# Designing an antibody against a bacterial response regulator

Our target was a response regulator transcription factor from Gallaecimonas pentaromativorans, possibly just one domain of it. The site was a patch of helices and neighbouring loops, with hydrophobic residues among charged ones.

Target sequence: MSTPSLVAIVDDEAPIRAALNSLVRVLGYQAVEFDCAEAFLASAAYSHSQCQCLIVDVQMPGMSGLELLDKLKNEANPLPVIIISAHFESKTKQKPDGALCMLSKPFSAEQMIACLDEALSA

Starting antibody Fv: VH: QVQLQESGPGLVKPSETLSLTCTVSGFSKSSLLWSWIRQPPGKGLEWIGYIFSKGFSNFHSPLKSRVTISVDTSKNQFSLKLSSVTAADTAVYYCAKAGDYTGSDGVPAFQYAYWGQGTLVTVSS VL: DIQMTQSPSSLSASVGDRVTITCRASENNDFSLAWYQQKQGKAPKLLLYADSNLADGVPSRFSGSGSGTDYTLTISSLQPEDFATYFCQHHLSATFTFGQGTKLEIK

Modelled complex:
Amino acid sequence: MSTPSLVAIVDDEAPIRAALNSLVRVLGYQAVEFDCAEAFLASAAYSHSQCQCLIVDVQMPGMSGLELLDKLKNEANPLPVIIISAHFESKTKQKPDGALCMLSKPFSAEQMIACLDEALSA
Amino acid sequence: QVQLQESGPGLVKPSETLSLTCTVSGFSKSSLLWSWIRQPPGKGLEWIGYIFSKGFSNFHSPLKSRVTISVDTSKNQFSLKLSSVTAADTAVYYCAKAGDYTGSDGVPAFQYAYWGQGTLVTVSS
Amino acid sequence: DIQMTQSPSSLSASVGDRVTITCRASENNDFSLAWYQQKQGKAPKLLLYADSNLADGVPSRFSGSGSGTDYTLTISSLQPEDFATYFCQHHLSATFTFGQGTKLEIK
């Protein structure tokens, strides 16, 4: 009976953050929210490695989700990253290097379950 | 167009296992979250538990030790087993399924859009 | 499990009245609240999801609001067909907890 894994959620739109938080919790995990990448980087979730998975949206003011992913890669940070992208401008279907998963909105609960299982099985 | 129907014995003896099946018919694009809810006569709704069709599940804590929810591999049925029943388990039992709702955000929502008619199960000698 | 407390437990109102039903969660929670209507002898019917979104076919006289621990269902102008019991429900921490219900009787 272990403490549920903590998932960090980074998204600049409050309704989306709340929906992701609710989804993560229904799936049996704990969640902590940040409204930008910089807030996550200033947090104990990052500095003290308190979270076991990061869900981050691609498009945000300031540092983007892809820039945050690159920062974590450059640090050799093993934190699993799930990229969430809005319905498409770019038409690319390949996940970014260093990300565990990429999910295009709208996505299914089964897709998120698969990503979280992979991220948190270690 | 999606229809759910509960089936199973309407009478179960104390200490035995209550066993119900929910059959889903019609076309559905809904989420994979499948649930059982019950309502004792004259009382409110009590969520029993849910299962996603390929494994993850959770249950109402007071019932957890007595409840099994499973999905038939045919994708048309899921079931409830409640062991060691007493008179307190007398209720109308509903199966329910989440709809294809997302918020404006494209993230899945878990609200019960589809319900069976309910079936009364009486626990009595 | 999280407890959901509805208020009032019952009420009577006249056709045309504005009716408000409240739902309080025992813990601070995120927006994941739904409202259901149940007419006697029938299965519950989804009215609102994700706090304030109307389910398909639900009249616009129904609305929802709230945040944190406190949520409301409002019927802006009560109709005879709105006689029913109303339940709130949320899905936080992998549980789906219903309120005890509010019985609405029309005078």

All structures and binding effects here came from computation, not measurement. Numbering runs sequentially along each chain. Each variant was built on the best design so far, the reference, and compared with it.

## Heavy-chain p.Val107Thr and p.Pro108Tyr

With heavy-chain p.Val107Thr and p.Pro108Tyr, the binder was predicted to hold the target less firmly. The valine had nestled against target Ala19, Leu20, Leu23 and Phe107; the more polar threonine only grazed Pro15 and Ala19. Tyrosine kept the proline's partners, but the pose moved, and heavy-chain Gly106 lost its backbone hydrogen bond to target Phe107.

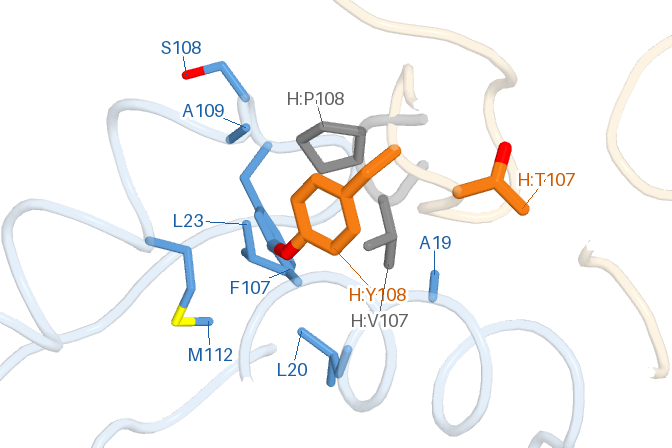
Heavy-chain p.Val107Thr and p.Pro108Tyr near target Leu23 and Phe107, with old side chains gray, new ones orange and target residues blue. In every panel, a dashed line is a polar contact in that particular model; the text counts only contacts that most of the models share.

## Heavy-chain p.Lys54Val and p.Gly106Glu

The computed effect of heavy-chain p.Lys54Val and p.Gly106Glu was a large reduction in binding. No reliable pose emerged. The lysine had made no steady contact, so suspicion fell on the glycine, where a side chain might obstruct backbone pairing with target Phe107.

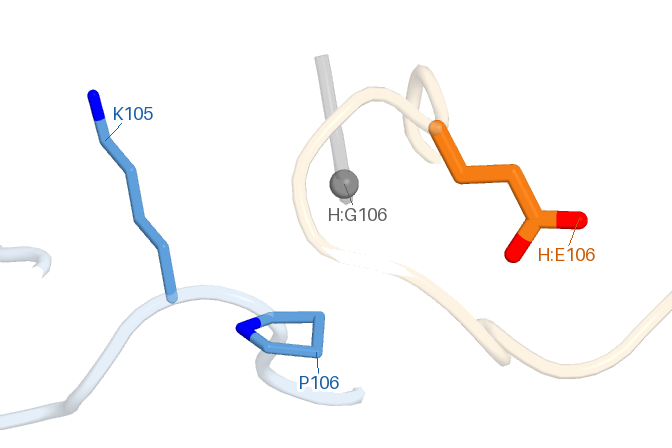
Heavy-chain p.Gly106Glu beside target Lys105 and Pro106.

## Heavy-chain p.Asp105Ser and p.Pro108Ile

When heavy-chain p.Asp105Ser and p.Pro108Ile were introduced, the modelled complex was weaker, and its pose uncertain. The aspartate had touched target Ile16, and the proline target Leu23, Phe107, Ser108 and Ala109. Losing proline's ring may have loosened CDR-H3.

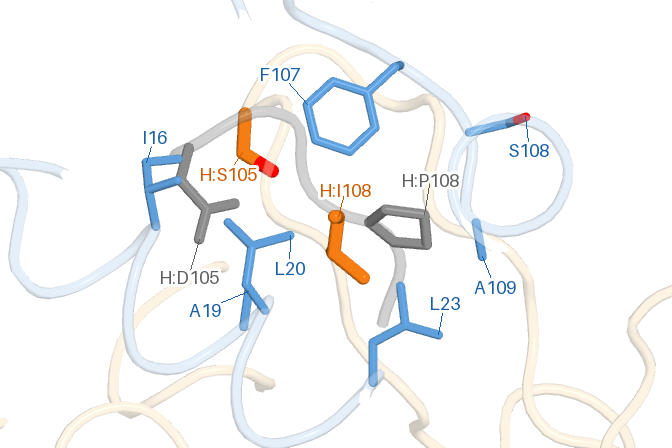
Heavy-chain p.Asp105Ser and p.Pro108Ile near target Ile16 and Phe107.

## Light-chain p.Asp30Glu and p.Ala94Leu

With light-chain p.Asp30Glu and p.Ala94Leu, the binder likely fell below the reference in affinity. The aspartate had no steady partner, while the alanine lay against target Val26. Leucine may have crowded that spot, though there was no dependable pose to check.

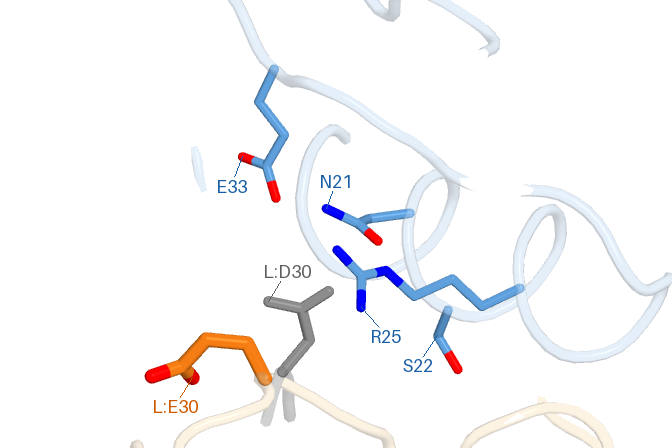
Light-chain p.Asp30Glu, overlaid on the reference pose, near target Ser22 and Arg25.

## Heavy-chain p.Gly106Ser and p.Phe110Tyr

For heavy-chain p.Gly106Ser and p.Phe110Tyr, predicted affinity declined steeply. The model could not place this variant with confidence. The phenylalanine had faced target Leu23, Val26 and Ala109, nonpolar surroundings for a new hydroxyl, but losing the glycine could equally have been responsible.

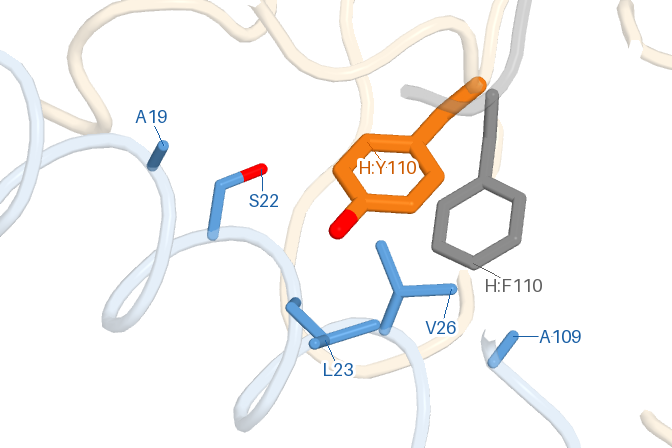
Heavy-chain p.Phe110Tyr, overlaid on the reference pose, near target Leu23, Val26 and Ala109.

## Heavy-chain p.Asp105Leu and p.Val107Arg

With heavy-chain p.Asp105Leu and p.Val107Arg, predicted binding weakened greatly. No pose was trustworthy. Leucine seemed a reasonable neighbour for target Ile16, so the likelier trouble was arginine bringing bulk and charge into the valine's hydrophobic niche.

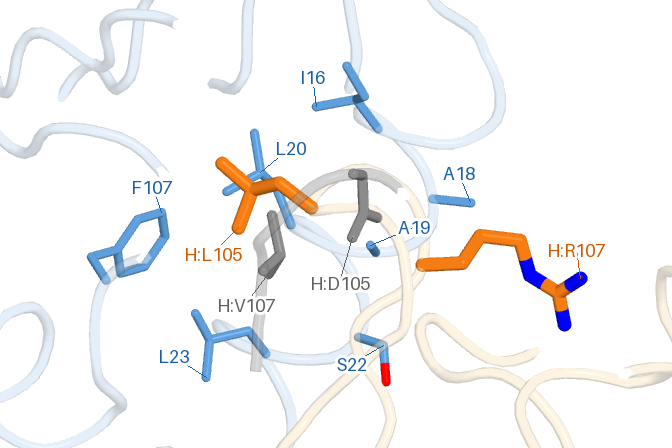
Heavy-chain p.Asp105Leu and p.Val107Arg, overlaid on the reference pose, near target Ile16, Leu20 and Leu23.

## Heavy-chain p.Pro108Ala and light-chain p.Ser93Lys

With heavy-chain p.Pro108Ala and light-chain p.Ser93Lys, the binder was expected to grip far less firmly. Its placement was unresolved. Alanine offered less surface and rigidity than proline, and lysine put a positive charge where serine had brushed target Arg25. Either could have hurt.

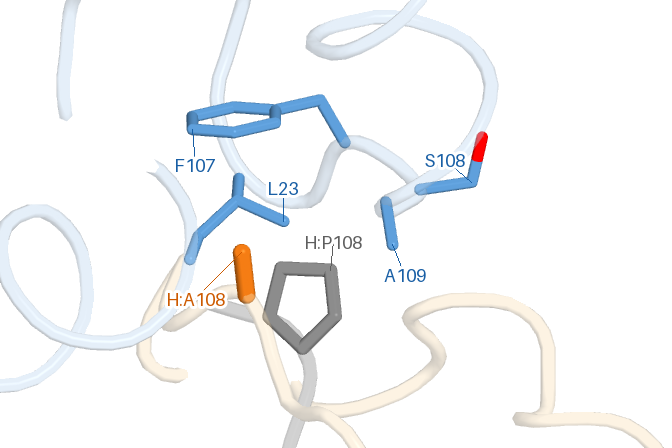
Heavy-chain p.Pro108Ala beside target Leu23, Phe107, Ser108 and Ala109.

## Heavy-chain p.Phe110Arg and light-chain p.Ser93Thr

The predicted effect of heavy-chain p.Phe110Arg and light-chain p.Ser93Thr was a sharp drop in binding, without a convincing pose. Threonine was a modest change at the edge. More plausibly, arginine's charge did not suit target Leu23 and Val26.

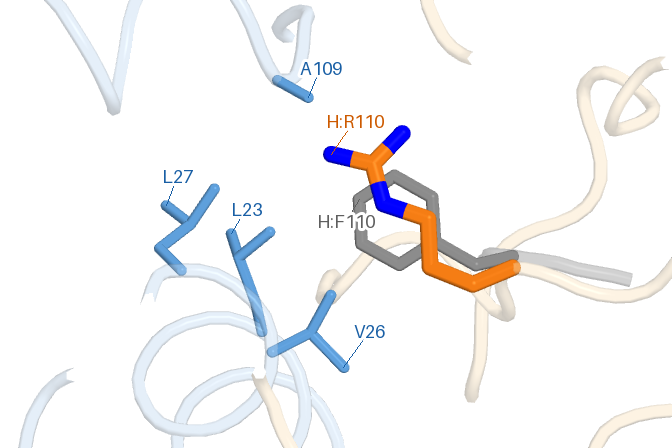
Heavy-chain p.Phe110Arg, overlaid on the reference pose, near target Leu23 and Val26.

## Heavy-chain p.Phe52Asn and p.Asp105Tyr

When heavy-chain p.Phe52Asn and p.Asp105Tyr were introduced, the modelled complex was much tighter. Asparagine traded phenylalanine's packing on target Leu27 and Ile113 for a hydrogen bond to the backbone of Val26. Tyrosine covered target Pro15 as well as Ile16, a nonpolar surface presumably better suited to a ring than a carboxylate. Heavy-chain Ser31 also gained hydrogen bonds to target Glu110. We could not divide the credit, and both mutations entered the new reference.

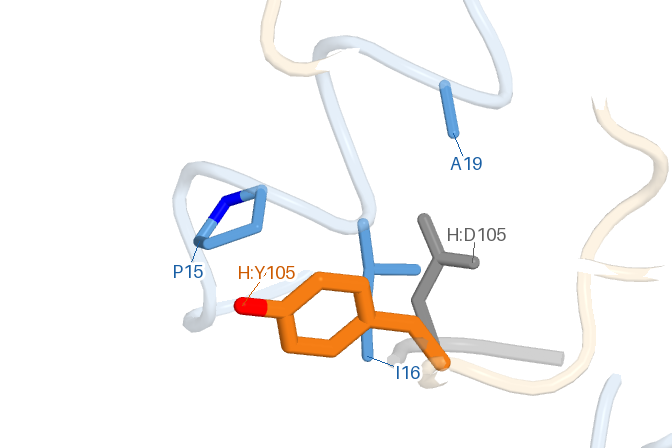
Heavy-chain p.Asp105Tyr beside target Pro15, Ile16 and Ala19.

## Heavy-chain p.Ser53Leu and p.Lys54Arg

With heavy-chain p.Ser53Leu and p.Lys54Arg, the binder likely stood alongside the reference in affinity. In that reference, the lysine formed a salt bridge with target Asp117; arginine preserved it and also touched Ile113. Neither serine nor leucine engaged the target steadily. We kept neither mutation.

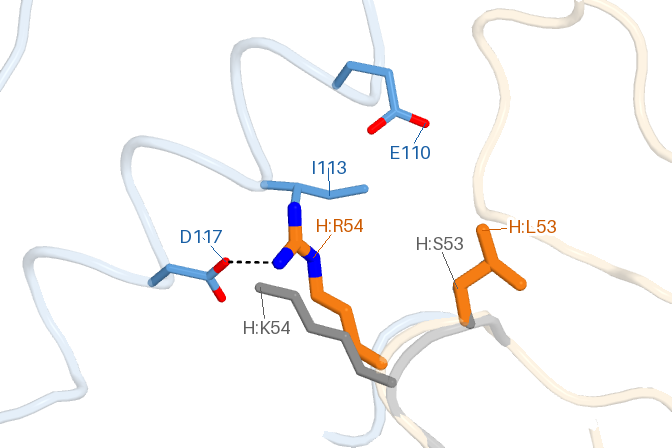
Heavy-chain p.Ser53Leu and p.Lys54Arg near target Ile113 and Asp117.

## Heavy-chain p.Tyr105Ser and p.Pro108Ile

For heavy-chain p.Tyr105Ser and p.Pro108Ile, computed affinity fell far below the reference. Serine gave up target Pro15 and scarcely reached Ile16. Isoleucine retained target Phe107 but lost Ser108 and Ala109. Between the mutations, heavy-chain Gly106 and Val107 both let go of target Phe107, suggesting that this stretch worked as a unit.

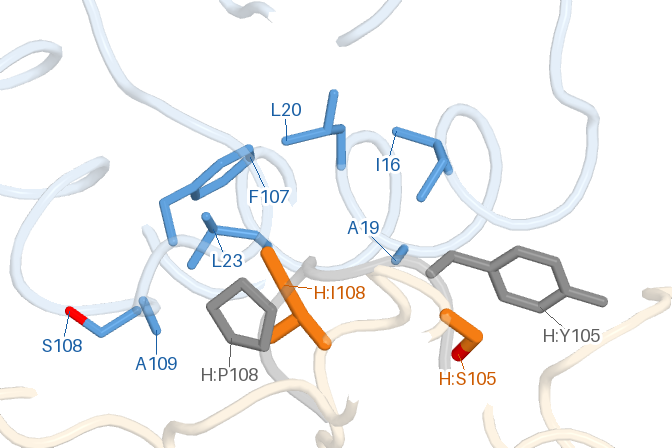
Heavy-chain p.Tyr105Ser and p.Pro108Ile near target Ile16, Phe107 and Ala109.

## Heavy-chain p.Lys29Ile and p.Phe56Gly

With heavy-chain p.Lys29Ile and p.Phe56Gly, modelled binding weakened substantially. Glycine replaced phenylalanine's packing on target Leu27 and Gly28 with nothing, and isoleucine lost the lysine's faint contact with target Glu110. Heavy-chain Ser31 also lost its hydrogen bonds to that glutamate. New contacts with target Arg25 and Tyr29 apparently did not compensate.

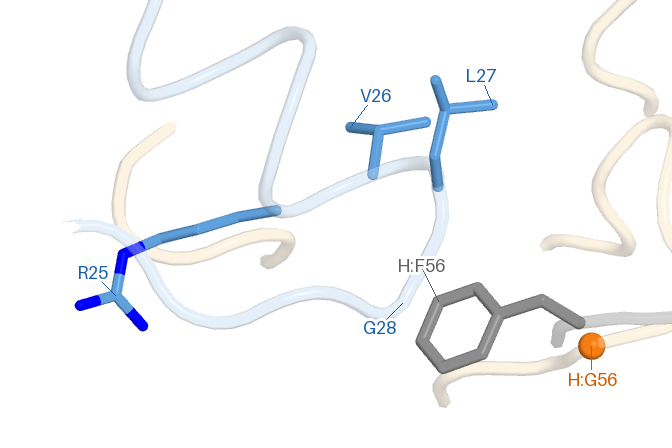
Heavy-chain p.Phe56Gly beside target Leu27 and Gly28.

## Heavy-chain p.Phe56Asn and p.Phe110Leu

With heavy-chain p.Phe56Asn and p.Phe110Leu, the binder was predicted to hold the target more firmly. Asparagine still touched target Leu27 and added hydrogen bonds to the backbone of Val26 and Leu27. An amide can satisfy exposed backbone at a helix end, as neither phenylalanine's ring nor glycine could. Leucine stayed against target Ser22 and Val26 while releasing Leu23. The pair was carried forward as the new reference, with their separate contributions unknown.

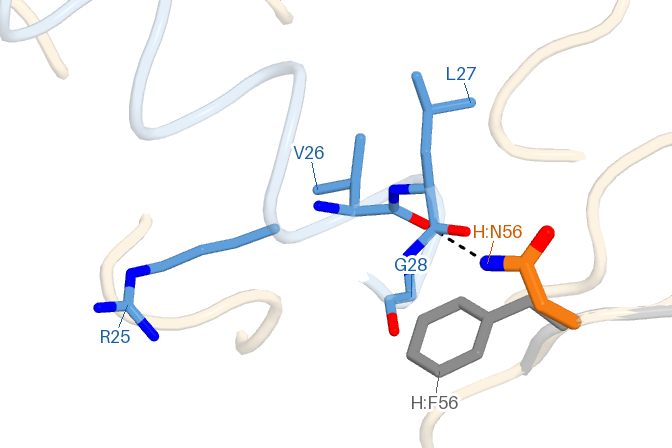
Heavy-chain p.Phe56Asn beside target Val26, Leu27 and Gly28.

## Heavy-chain p.Lys54Arg and light-chain p.Asp30Tyr

The computed effect of heavy-chain p.Lys54Arg and light-chain p.Asp30Tyr was about neutral. The salt bridge to target Asp117 persisted. Tyrosine lay against target Pro15 and Ala18, where aspartate had only skimmed Ala18. However, light-chain Phe31 lost target Ala18 and heavy-chain Val107 lost target Ile16, perhaps cancelling the gain. The reference stood.

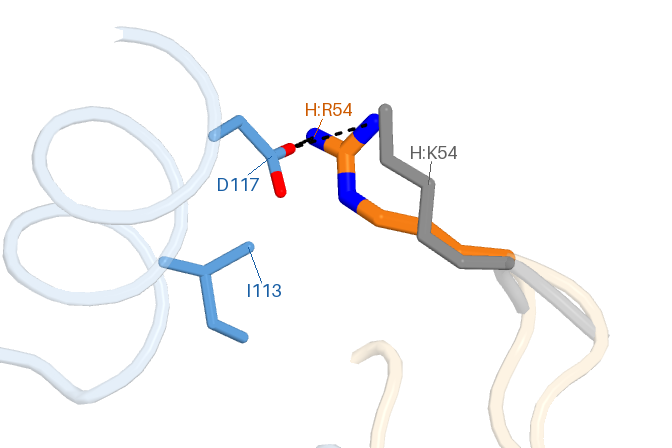
Heavy-chain p.Lys54Arg beside target Ile113 and Asp117.

## Heavy-chain p.Tyr105Asp and p.Leu110Asn

When heavy-chain p.Tyr105Asp and p.Leu110Asn were introduced, the predicted complex was far weaker. Aspartate kept target Ile16 but not Pro15. Asparagine hydrogen-bonded to target Ser22 but abandoned Val26. The pose shifted, and heavy-chain Ser31 lost a hydrogen bond to target Glu110. Polar groups seemed poor substitutes for this hydrophobic packing.

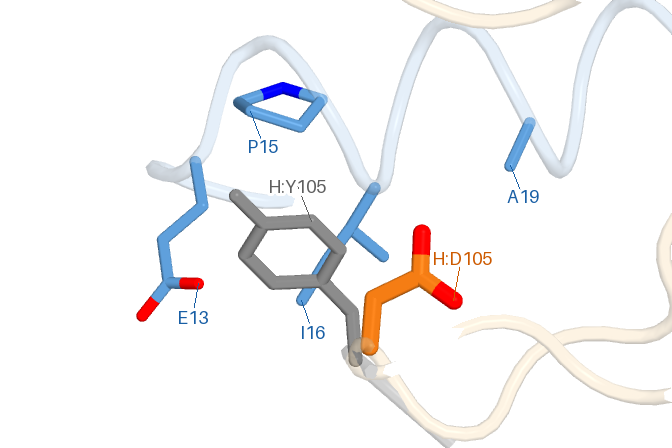
Heavy-chain p.Tyr105Asp near target Glu13, Pro15 and Ile16.

## Heavy-chain p.Thr102Ile and p.Ser104Arg

With heavy-chain p.Thr102Ile and p.Ser104Arg, expected affinity was roughly level with the reference. Isoleucine rested on target Pro106, whereas threonine had grazed Pro106 and Phe107. Arginine, like serine, found no lasting partner. Both positions appeared peripheral, and neither mutation was retained.

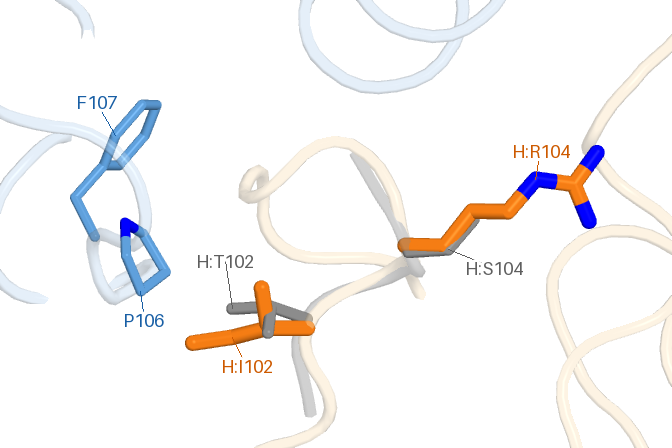
Heavy-chain p.Thr102Ile and p.Ser104Arg near target Pro106 and Phe107.

## Light-chain p.His91Leu and p.Ser93Asn

For light-chain p.His91Leu and p.Ser93Asn, predicted affinity hardly departed from the reference. The histidine had only brushed target Ser22; leucine reached target Val26, but light-chain Phe96 lost that same contact, suggesting an even exchange. Asparagine, like serine, just skimmed target Arg25. The reference remained in place.

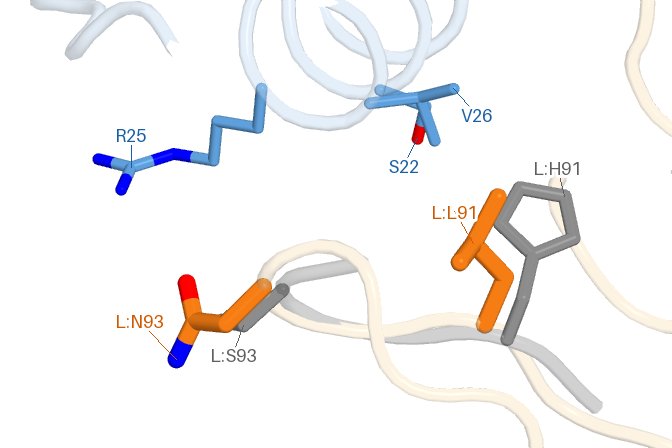
Light-chain p.His91Leu and p.Ser93Asn near target Ser22, Arg25 and Val26.

## The resulting design

The best design carried heavy-chain p.Phe52Asn, p.Phe56Asn, p.Asp105Tyr and p.Phe110Leu, with the light chain unchanged. It was predicted to bind far better than the starting antibody, through a confidently modelled interface.

Final sequence: VH: QVQLQESGPGLVKPSETLSLTCTVSGFSKSSLLWSWIRQPPGKGLEWIGYINSKGNSNFHSPLKSRVTISVDTSKNQFSLKLSSVTAADTAVYYCAKAGDYTGSYGVPALQYAYWGQGTLVTVSS VL: DIQMTQSPSSLSASVGDRVTITCRASENNDFSLAWYQQKQGKAPKLLLYADSNLADGVPSRFSGSGSGTDYTLTISSLQPEDFATYFCQHHLSATFTFGQGTKLEIK

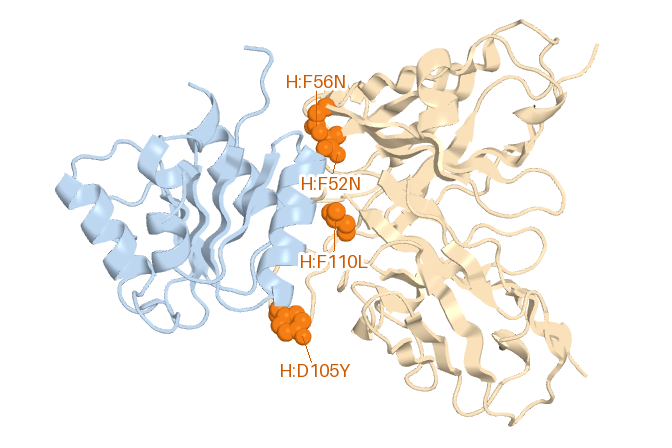
The final complex, with the target pale blue, the binder pale orange and side chains that differ from the start as orange spheres.

## What this target wants

Because mutations came in pairs, these preferences are inferences. In CDR-H3, the predictions favored heavy-chain Tyr105 over target Pro15 and Ile16, then Gly106, Val107 and Pro108 along target Phe107: a broad ring, a glycine for backbone pairing, a compact hydrophobe and a rigid proline.

Around target Val26, they favored two kinds of chemistry. Nonpolar heavy-chain Leu110 and light-chain Ala94 and Phe96 packed against it, while heavy-chain Tyr50, Asn52 and Asn56 hydrogen-bonded to its backbone. At the acidic edge, they favored heavy-chain Ser31 for target Glu110, and lysine or arginine at heavy-chain position 54 for target Asp117.

The predictions argued against replacing heavy-chain Gly106 or Pro108, putting polar or charged groups at heavy-chain positions 107 and 110, or shrinking heavy-chain Tyr105 and stripping position 56 to glycine. Extra contacts at the rim brought no clear predicted benefit.